The target was a capsid protein from Weissella.

Target sequence: MDLLNQLAKKVNQLDLSEPLTKSNINADYKFGIYTLPGSKIVEEDMAGNQEKLIPIEIAYRSNDYTKATNMLTQVSDMLNNLSQLDTDESYSFNRLDIEPQPYATGLMINDEGVFLLDFSVTITTKKERVYD

Starting antibody Fv, numbered sequentially along each chain: VH: QVQLVQSGAEVKKPGSSVKVSCKASGGSFSRNMYHWVRQAPGQGLEWMGGILLMYDTLDYNQRFKGRVTITADESTSTAYMELSSLRSEDTAVYYCARGDEKNYNLNTPAYWGQGTLVTVSS VL: DIVMTQTPLSLSVTPGQPASISCRSSQSLLFGDGFTPLHWYLQKPGQSPQLLIYQASNRASGVPDRFSGSGSGTDFTLKISRVEAEDVGVYYCMQSRKIPDTFGQGTKLEIK

Here is the predicted structure of the unmutated complex.
């Protein structure tokens, strides 16, 4: 499932000053996307198709509060308007739900602040066939 | 409900080392920063350092350069602080503390352990 | 290191009266134009410190609304609108803007 790669691709189309990668932030990486705990099945139909809610976080480390919040606001605005997403065909994209405001965590890494943008993506996966 | 439970009091000789443990429950162990703060008898609070596993962060107060080692074990949800080359002025209560995910405040020492008294005497 | 200076170091208050504690940092704690990593703690006798106020003005969960924090830059104030007997202890400010994190020297609050 390439969900995070496809989301990162959309964010990187904004031509921001730092590329978003599928990684946690640390001393080497300033801009990352990853899943959070708490994925759940929201609905399952009689054919075994499952609608899943996947919580996701984008993190940015910066020494410039205004630039970080402006950059993440641009990301938030794009994600909030996202109506479709390319896939590797292992799932389909249903919707993305986002808290519209990025926030500062108070966490400092290398004297830079950590800023977060939280959202969830709802997808549909196909249940594997049961031969019986 | 967040709880931090520290190891028991210790009496040590000068020149030895001590390792204090801090077992966490409630919330995500790897997502919050775990701080170590000490308080000598009748004195104020002194930050020693902190560790955050999720972002590979390990920070030390330079005052303890080379004497403090902070580690964490995610599988047991336990943070550790080891202080070496102990001196009589290292006699203090040692606290662990962690951030508060609920209020998007991952770095601020919000939840505190009960403290561990370390006495260094000849 | 950022030096945090509290005044007064000791405060004796009649129950029901207001109290005010000042904290000054040796350099600005403002991060950009957005927030100030300045926090207030109370250590009651024989207890661990407890967080009262985070990021200058936000009350921690369970903290009564008689406690308020204010200030920005280098000058900060903790106010207690009506002091109660359970407010006795030592109050500390702390900055987390730059490593190492540093505390003020403490303000002991007592009841007259």
């Amino acid at each position: 499932m390439d969900l995070l790669n496809q989301l990162a691709k959309k964010v990187n189309q904004l031509d921001l000053s730092e590329p978003l990668t599928k990684s946690n932030i640390n001393a080497d990486y300033k801009f990352g996307i990853y899943t959070l705990p708490g994925s759940k099945i929201v609905e399952e139909d009689m054919a075994g198709n499952q609608e899943k809610l996947i919580p996701i976080e984008i993190a940015y480390r910066s020494n410039d509060y205004t630039k970080a919040t402006n950059m993440l606001t641009q990301v938030s605005d794009m994600l909030n308007n996202l109506s479709q997403l390319d896939t590797d065909e292992s799932y389909s994209f249903n919707r993305l739900d986002i808290e519209p405001q990025p926030y500062a965590t108070g966490l400092m890494i290398n004297d830079e602040g950590v800023f977060l943008l939280d959202f969830s993506v709802t997808i549909t996966t196909k249940k594997e066939r049961v031969y019986d | 409900q967040v709880q931090l439970v520290q190891s028991g009091a210790e009496v040590k000789k000068p020149g030895s080392s001590v390792k204090v443990s801090c077992k966490a429950s409630g919330g995500s162990f790897s997502r919050n920063m775990y701080h170590w703060v000490r308080q000598a008898p009748g004195q104020g609070l002194e930050w020693m350092g902190g560790i955050l596993l999720m972002y590979d962060t390990l920070d030390y107060n330079q005052r303890f350069k080379g004497r403090v080692t902070i580690t964490a074990d995610e599988s047991t949800s336990t943070a550790y602080m080891e202080l070496s080359s102990l001196r009589s002025e290292d006699t203090a209560v040692y606290y662990c503390a962690r951030g508060d995910e609920k209020n998007y405040n991952l770095n601020t020492p919000a939840y505190w352990g009960q403290g561990t008294l370390v006495t260094v005497s000849s | 290191d950022i030096v945090m200076t509290q005044t007064p170091l000791s405060l004796s208050v009649t129950p029901g009266q207001p109290a005010s504690i000042s904290c000054r940092s040796s350099q600005s704690l403002l991060f950009g134009d957005g927030f100030t990593p300045l926090h207030w703690y109370l250590q009651k006798p024989g207890q661990s410190p407890q967080l009262l106020i985070y990021q200058a003005s936000n009350r921690a969960s369970g903290v009564p609304d008689r406690f308020s924090g204010s200030g920005s830059g280098t000058d900060f104030t903790l106010k207690i609108s009506r002091v109660e007997a359970e407010d006795v202890g030592v109050y500390y400010c702390m900055q987390s803007r730059k490593i190492p994190d540093t505390f003020g020297q403490g303000t002991k609050l007592e009841i007259k």

All structures and effects on binding were computed, not measured.

## Trial 1

Heavy-chain Asp56Leu/Leu106Lys with light-chain Gln55Ser was predicted to destabilize the complex greatly relative to the starting design, which remained the reference. Heavy-chain Leu106, in CDR-H3, had rested against target Thr105 and shared a backbone hydrogen bond with it, whereas the other two residues had made little or no contact. The variant could not be placed reliably on the target. A charge may have been unwelcome at the leucine's packing site, but that change was not isolated.

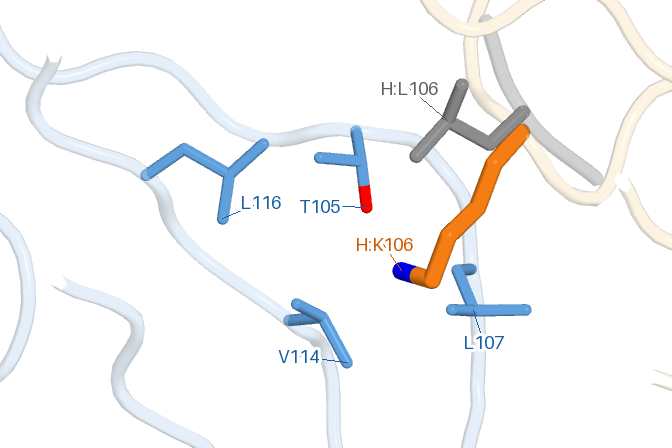
Heavy-chain Leu106Lys overlaid on the reference pose, with the old side chain in gray, the new one in orange, and target Thr105, Leu107, Val114 and Leu116 in blue. Here and below, any dashes link polar atoms that lie close in one sampled model; only those that persist from model to model count as bonds in the text.

## Trial 2

Heavy-chain Tyr104Phe with light-chain Gly32Ile/Lys98Arg gave a poorer predicted binder. Heavy-chain Tyr104 had packed against target Tyr103, while light-chain Gly32 and Lys98 had only grazed target Tyr65 and Asp111, respectively. No dependable binding arrangement emerged. A branched side chain in place of glycine might have strained CDR-L1, although the contacts did not establish a cause.

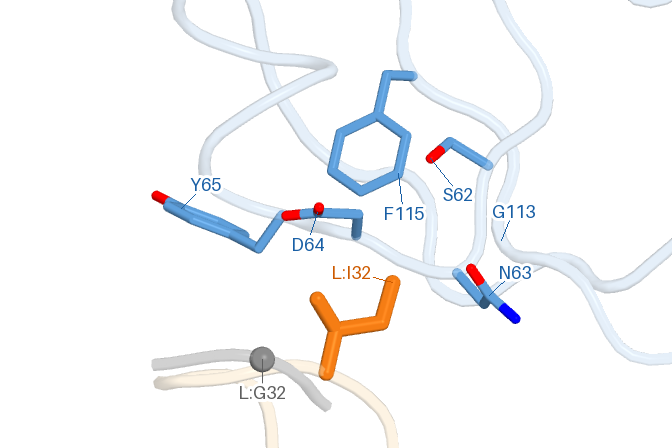
Light-chain Gly32Ile with target Asn63, Asp64, Tyr65 and Phe115.

## Trial 3

Heavy-chain Tyr104Arg/Asn107Gly was predicted to stabilize the complex and became the reference. In CDR-H3, Arg104 kept the packing against target Tyr103 and added a salt bridge to target Glu99. Gly107 gave up the asparagine's hydrogen bond to the target Gly106 backbone and its packing against target Gly106 and Leu107. Elsewhere, light-chain Lys98 settled against target Asp111. Arginine can lie along an aromatic ring while reaching a carboxylate, which may have helped, as may the backbone freedom of glycine.

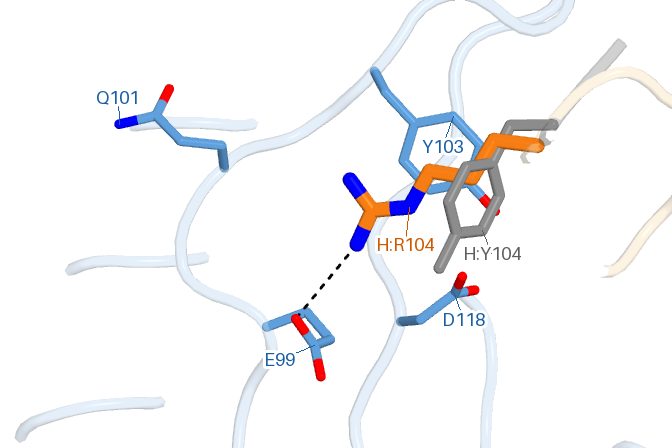
Heavy-chain Tyr104Arg with target Glu99, Gln101, Tyr103 and Asp118.

## Trial 4

Light-chain Phe35Leu left predicted binding about the same and was not adopted. This CDR-L1 phenylalanine had contacted target Tyr65, Ala104, Gly106 and Met108, and leucine retained only the first two. A smaller hydrophobic side chain therefore appeared sufficient.

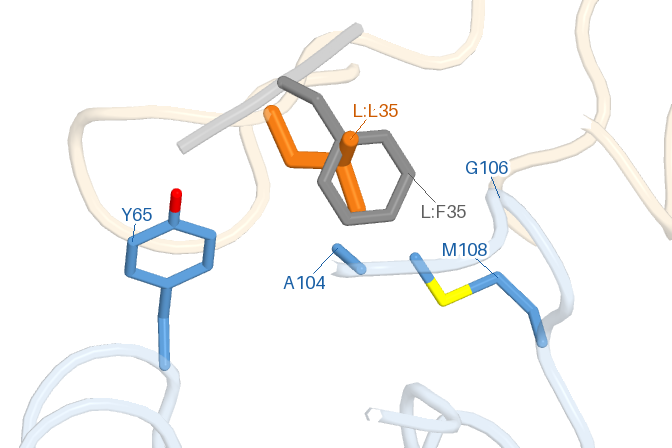
Light-chain Phe35Leu with target Tyr65, Ala104, Gly106 and Met108.

## Trial 5

Heavy-chain Leu106Asn with light-chain Gly34Tyr/Gln55Ser produced a much poorer predicted binder. The polar asparagine lost most of the leucine's packing against target Thr105, and light-chain Ser55 lost the glutamine's faint contacts with target Thr105 and Gly106. Light-chain Tyr34 gained packing against target Tyr65, but light-chain Phe35 left target Ala104, and light-chain Lys98 lost its packing and salt bridge with target Asp111. Weaker coverage of target Thr105 was a plausible cause. As in trial 1, the loss of the leucine could not be separated from light-chain Gln55Ser.

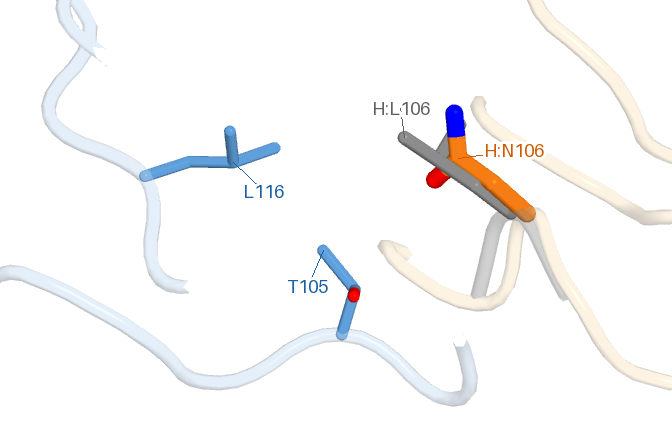
Heavy-chain Leu106Asn with target Thr105 and Leu116.

## Trial 6

Heavy-chain Arg104Val/Asn105Thr was predicted to destabilize the complex. Valine, short and uncharged, kept neither the salt bridge to target Glu99 nor the packing against target Tyr103. Heavy-chain position 105 stayed at the fringe of the interface, and light-chain Lys98 lost its salt bridge to target Asp111. These contacts pointed to removal of the arginine as the likelier cause.

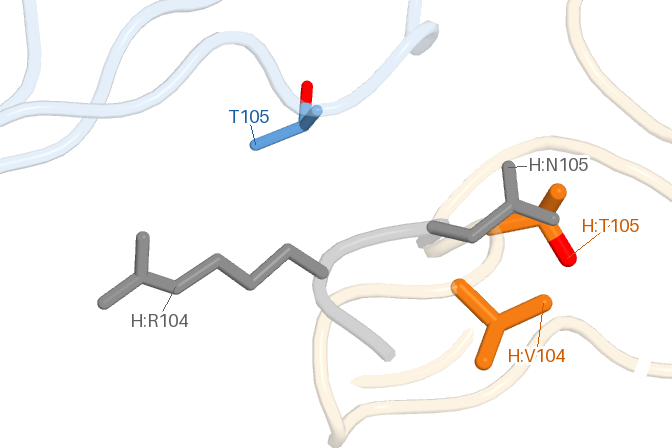
Heavy-chain Arg104Val/Asn105Thr near target Thr105, with the reference binder overlaid on the new pose.

## Trial 7

With heavy-chain Tyr55Asn/Arg104Tyr/Leu106Pro, the Fv was a far poorer predicted binder. In CDR-H2, Tyr55 had packed among target Ile25, Tyr34, Leu107 and Ile109 and hydrogen-bonded to target Tyr34 and Glu57. The two CDR-H3 residues had engaged target Glu99, Tyr103 and Thr105. The variant's position on the target was too uncertain to assign contacts. Any of the changes could have contributed, since asparagine cannot fill the space of an aromatic ring, tyrosine lacks arginine's charge, and proline restricts the backbone.

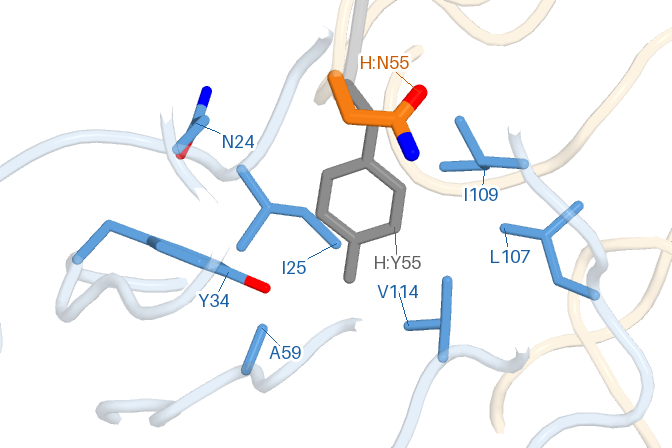
Heavy-chain Tyr55Asn overlaid on the reference pose, with target Ile25, Tyr34, Leu107, Ile109 and Val114.

## Trial 8

Combining heavy-chain Arg104Asn/Asn105Thr with light-chain Lys98Arg was predicted to destabilize the complex. Heavy-chain Asn104 still lay against target Tyr103 but had no salt bridge to target Glu99. Heavy-chain position 105 remained marginal, and light-chain Arg98 preserved the lysine's packing and salt bridge with target Asp111. Together with trial 6, this suggested that arginine's charge or reach mattered at heavy-chain position 104, although both variants also carried Asn105Thr.

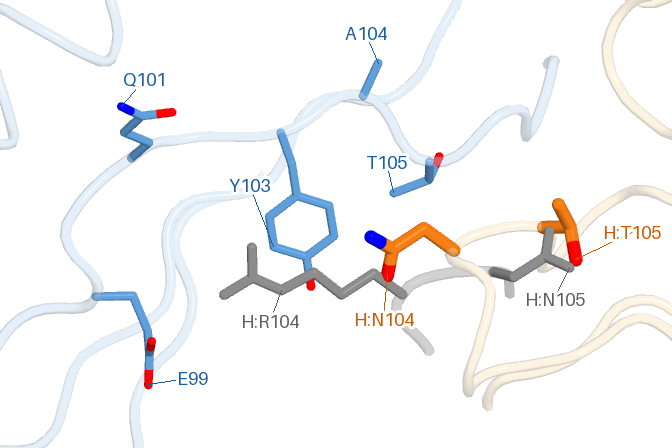
Heavy-chain Arg104Asn/Asn105Thr with target Glu99, Gln101, Tyr103 and Thr105.

## Trial 9

Light-chain Phe31Ile made no appreciable difference to predicted stability, and the reference was kept. In CDR-L1, isoleucine maintained the phenylalanine's contacts with target Asn63 and Met108 but lost those with Tyr65, Gly113 and Phe115. Neighbouring light-chain Gly32 gained a backbone hydrogen bond to target Asn63, which may have offset the reduced packing.

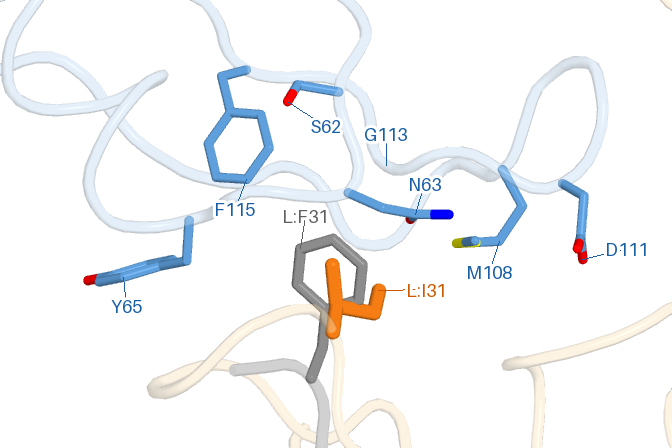
Light-chain Phe31Ile with target Asn63, Tyr65, Met108, Gly113 and Phe115.

## Trial 10

Heavy-chain Asp59Gly with light-chain Phe35Leu was predicted to destabilize the complex severely. The variant had no well-defined position on the target. Because the leucine alone had been neutral in the same reference, the result implicated Asp59Gly or the combination. Heavy-chain Asp59 had only brushed target Met108, so direct contacts did not explain the loss. Glycine may instead have loosened the structure of CDR-H2.

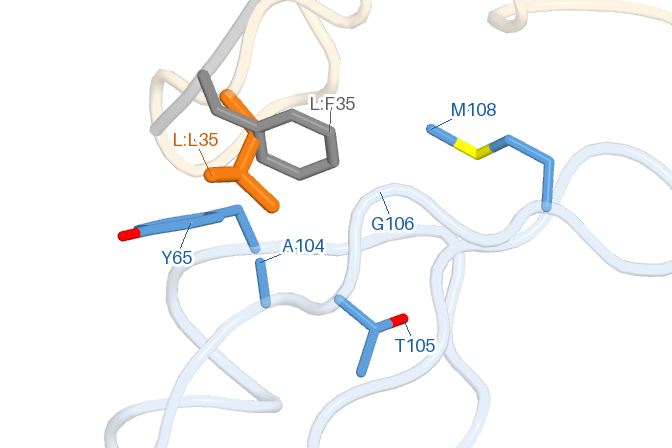
Light-chain Phe35Leu overlaid on the reference pose, with target Tyr65, Ala104, Gly106 and Met108.

## Trial 11

Heavy-chain Met33Tyr yielded a better predicted binder and was carried forward in the new reference. At this CDR-H1 position, both side chains packed against target Leu107, and the broad, rigid ring may have fitted the leucine better than flexible methionine did. Light-chain Lys98 lost its packing and salt bridge with target Asp111, suggesting that this pairing was dispensable.

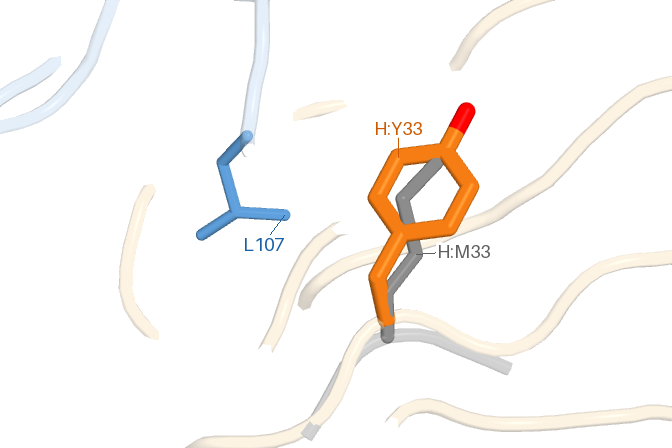
Heavy-chain Met33Tyr with target Leu107.

## Trial 12

The variant carrying heavy-chain Thr57Ile and light-chain Gly34Ile was a poorer predicted binder. Heavy-chain Ile57 lay against target Ile109 as threonine had, and light-chain Ile34 turned a glancing contact with target Tyr65 into packing. The contacts thus did not account for the decline. Here and in trial 5, a bulky residue at light-chain position 34 accompanied a loss, so CDR-L1 may have depended on glycine for its shape.

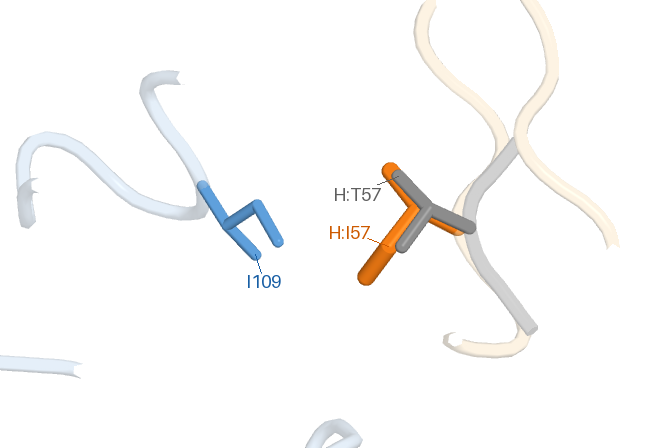
Heavy-chain Thr57Ile with target Ile109.

## Trial 13

Heavy-chain Lys102Glu with light-chain Phe35Leu was predicted to be roughly neutral, so the reference stood. Heavy-chain position 102 made no lasting contact with the target with either charge. The leucine again held target Tyr65 and Ala104 while releasing Gly106. Heavy-chain Arg31 gained a salt bridge to target Asp118 and light-chain Lys98 regained packing against target Asp111, whereas heavy-chain Leu106 lost its packing against target Leu107.

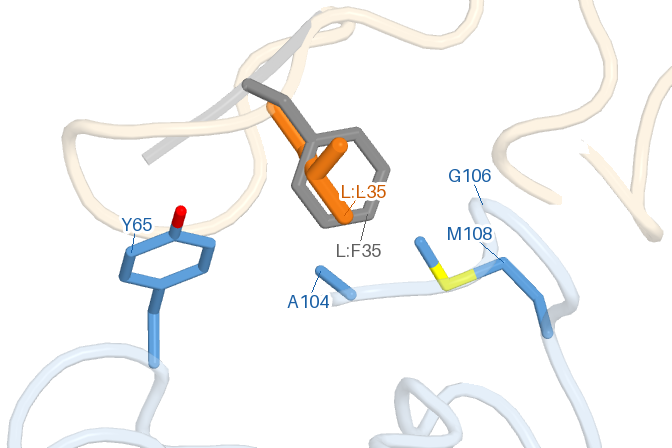
Light-chain Phe35Leu beside target Tyr65, Ala104, Gly106 and Met108.

## Trial 14

Heavy-chain Ser28Thr with light-chain Phe35Leu/Ser96Thr was predicted to stabilize the complex, and all three changes entered the reference. In CDR-H1, Thr28 packed against target Pro37, which serine had scarcely reached. Light-chain Leu35 behaved as before, and light-chain position 96 still only skimmed target Met108. Heavy-chain Arg31 gained the salt bridge to target Asp118, but it had also done so in the neutral trial 13. The added methyl group against target Pro37 offered the simplest explanation, though no variant tested it alone.

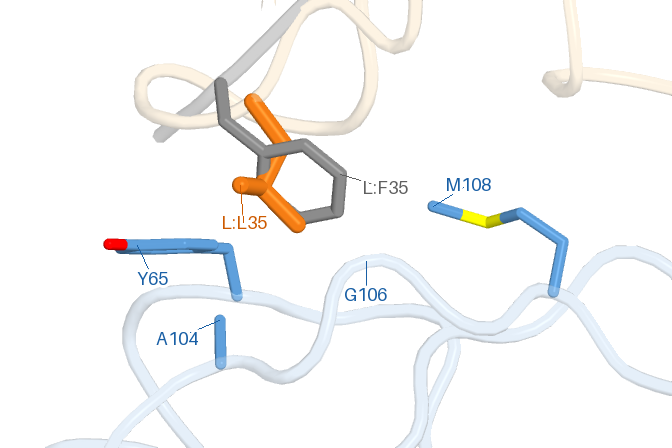
Light-chain Phe35Leu shown with target Tyr65, Ala104, Gly106 and Met108.

## Trial 15

Heavy-chain Arg31Asn/Met54Ile resulted in a much poorer predicted binder. Arg31, in CDR-H1, had formed salt bridges with target Glu57 and Asp118 and a hydrogen bond with target Tyr103, whereas asparagine merely grazed target Leu36. Heavy-chain Ile54 kept the methionine's backbone hydrogen bond to target Asn24 and its packing against target Tyr34, although heavy-chain Tyr55 no longer packed against target Val114. The loss of a long, positive side chain at this acidic site was the more probable cause.

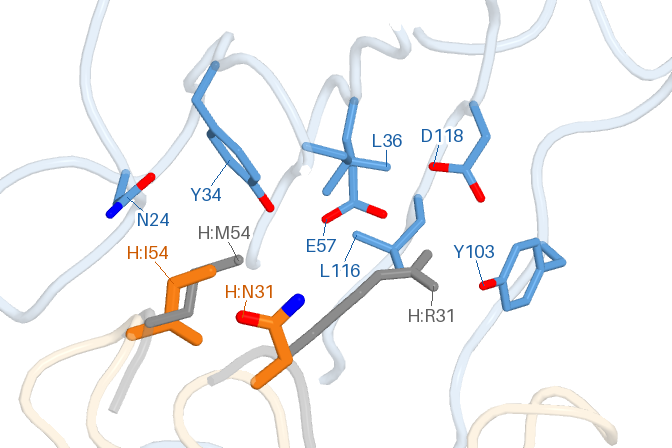
Heavy-chain Arg31Asn/Met54Ile with target Asn24, Tyr34, Leu36, Glu57, Tyr103 and Asp118.

## Final design and target preferences

The trial 14 variant was the best overall and a far better predicted binder than the starting design, with a confidently modelled interface. It carried heavy-chain Ser28Thr/Met33Tyr/Tyr104Arg/Asn107Gly and light-chain Phe35Leu/Ser96Thr.

Final sequence: VH: QVQLVQSGAEVKKPGSSVKVSCKASGGTFSRNYYHWVRQAPGQGLEWMGGILLMYDTLDYNQRFKGRVTITADESTSTAYMELSSLRSEDTAVYYCARGDEKNRNLGTPAYWGQGTLVTVSS VL: DIVMTQTPLSLSVTPGQPASISCRSSQSLLFGDGLTPLHWYLQKPGQSPQLLIYQASNRASGVPDRFSGSGSGTDFTLKISRVEAEDVGVYYCMQTRKIPDTFGQGTKLEIK

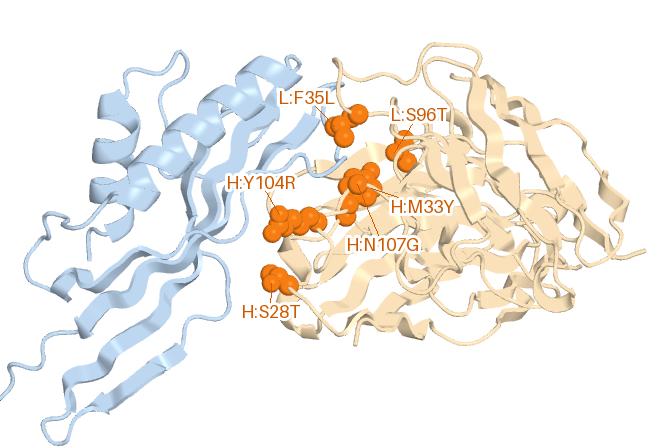
The whole final complex, with the target in pale blue, the binder in pale orange and side chains that differ from the start as orange spheres.

The predictions favored hydrophobic and aromatic coverage of the target loop from Tyr103 to Ile109. Heavy-chain Tyr33, Leu52 and Leu106 converged on target Leu107, and Tyr33 was the only gain traced to a single change. Heavy-chain Tyr55 packed against target Ile25, Tyr34, Ile109 and Val114, while heavy-chain Leu106 and Gly107 made backbone hydrogen bonds with target Thr105. Heavy-chain Thr28 added a small contact at target Pro37. Light-chain positions 31 and 35, near target Tyr65, each accepted either phenylalanine or a smaller aliphatic residue.

Arginine was favored at heavy-chain position 31, facing target Glu57 and Asp118, and at heavy-chain position 104. In the final model the latter packed against target Pro100 and Tyr103 without the Glu99 salt bridge, so its value may have lain in length as well as charge.

The predictions argued against shortening either arginine, placing polar residues or proline at heavy-chain position 106, removing the ring of heavy-chain Tyr55, introducing glycine at heavy-chain position 59, and replacing light-chain Gly32 or Gly34 with bulky residues. Each of these cautions was inferred from variants with several changes.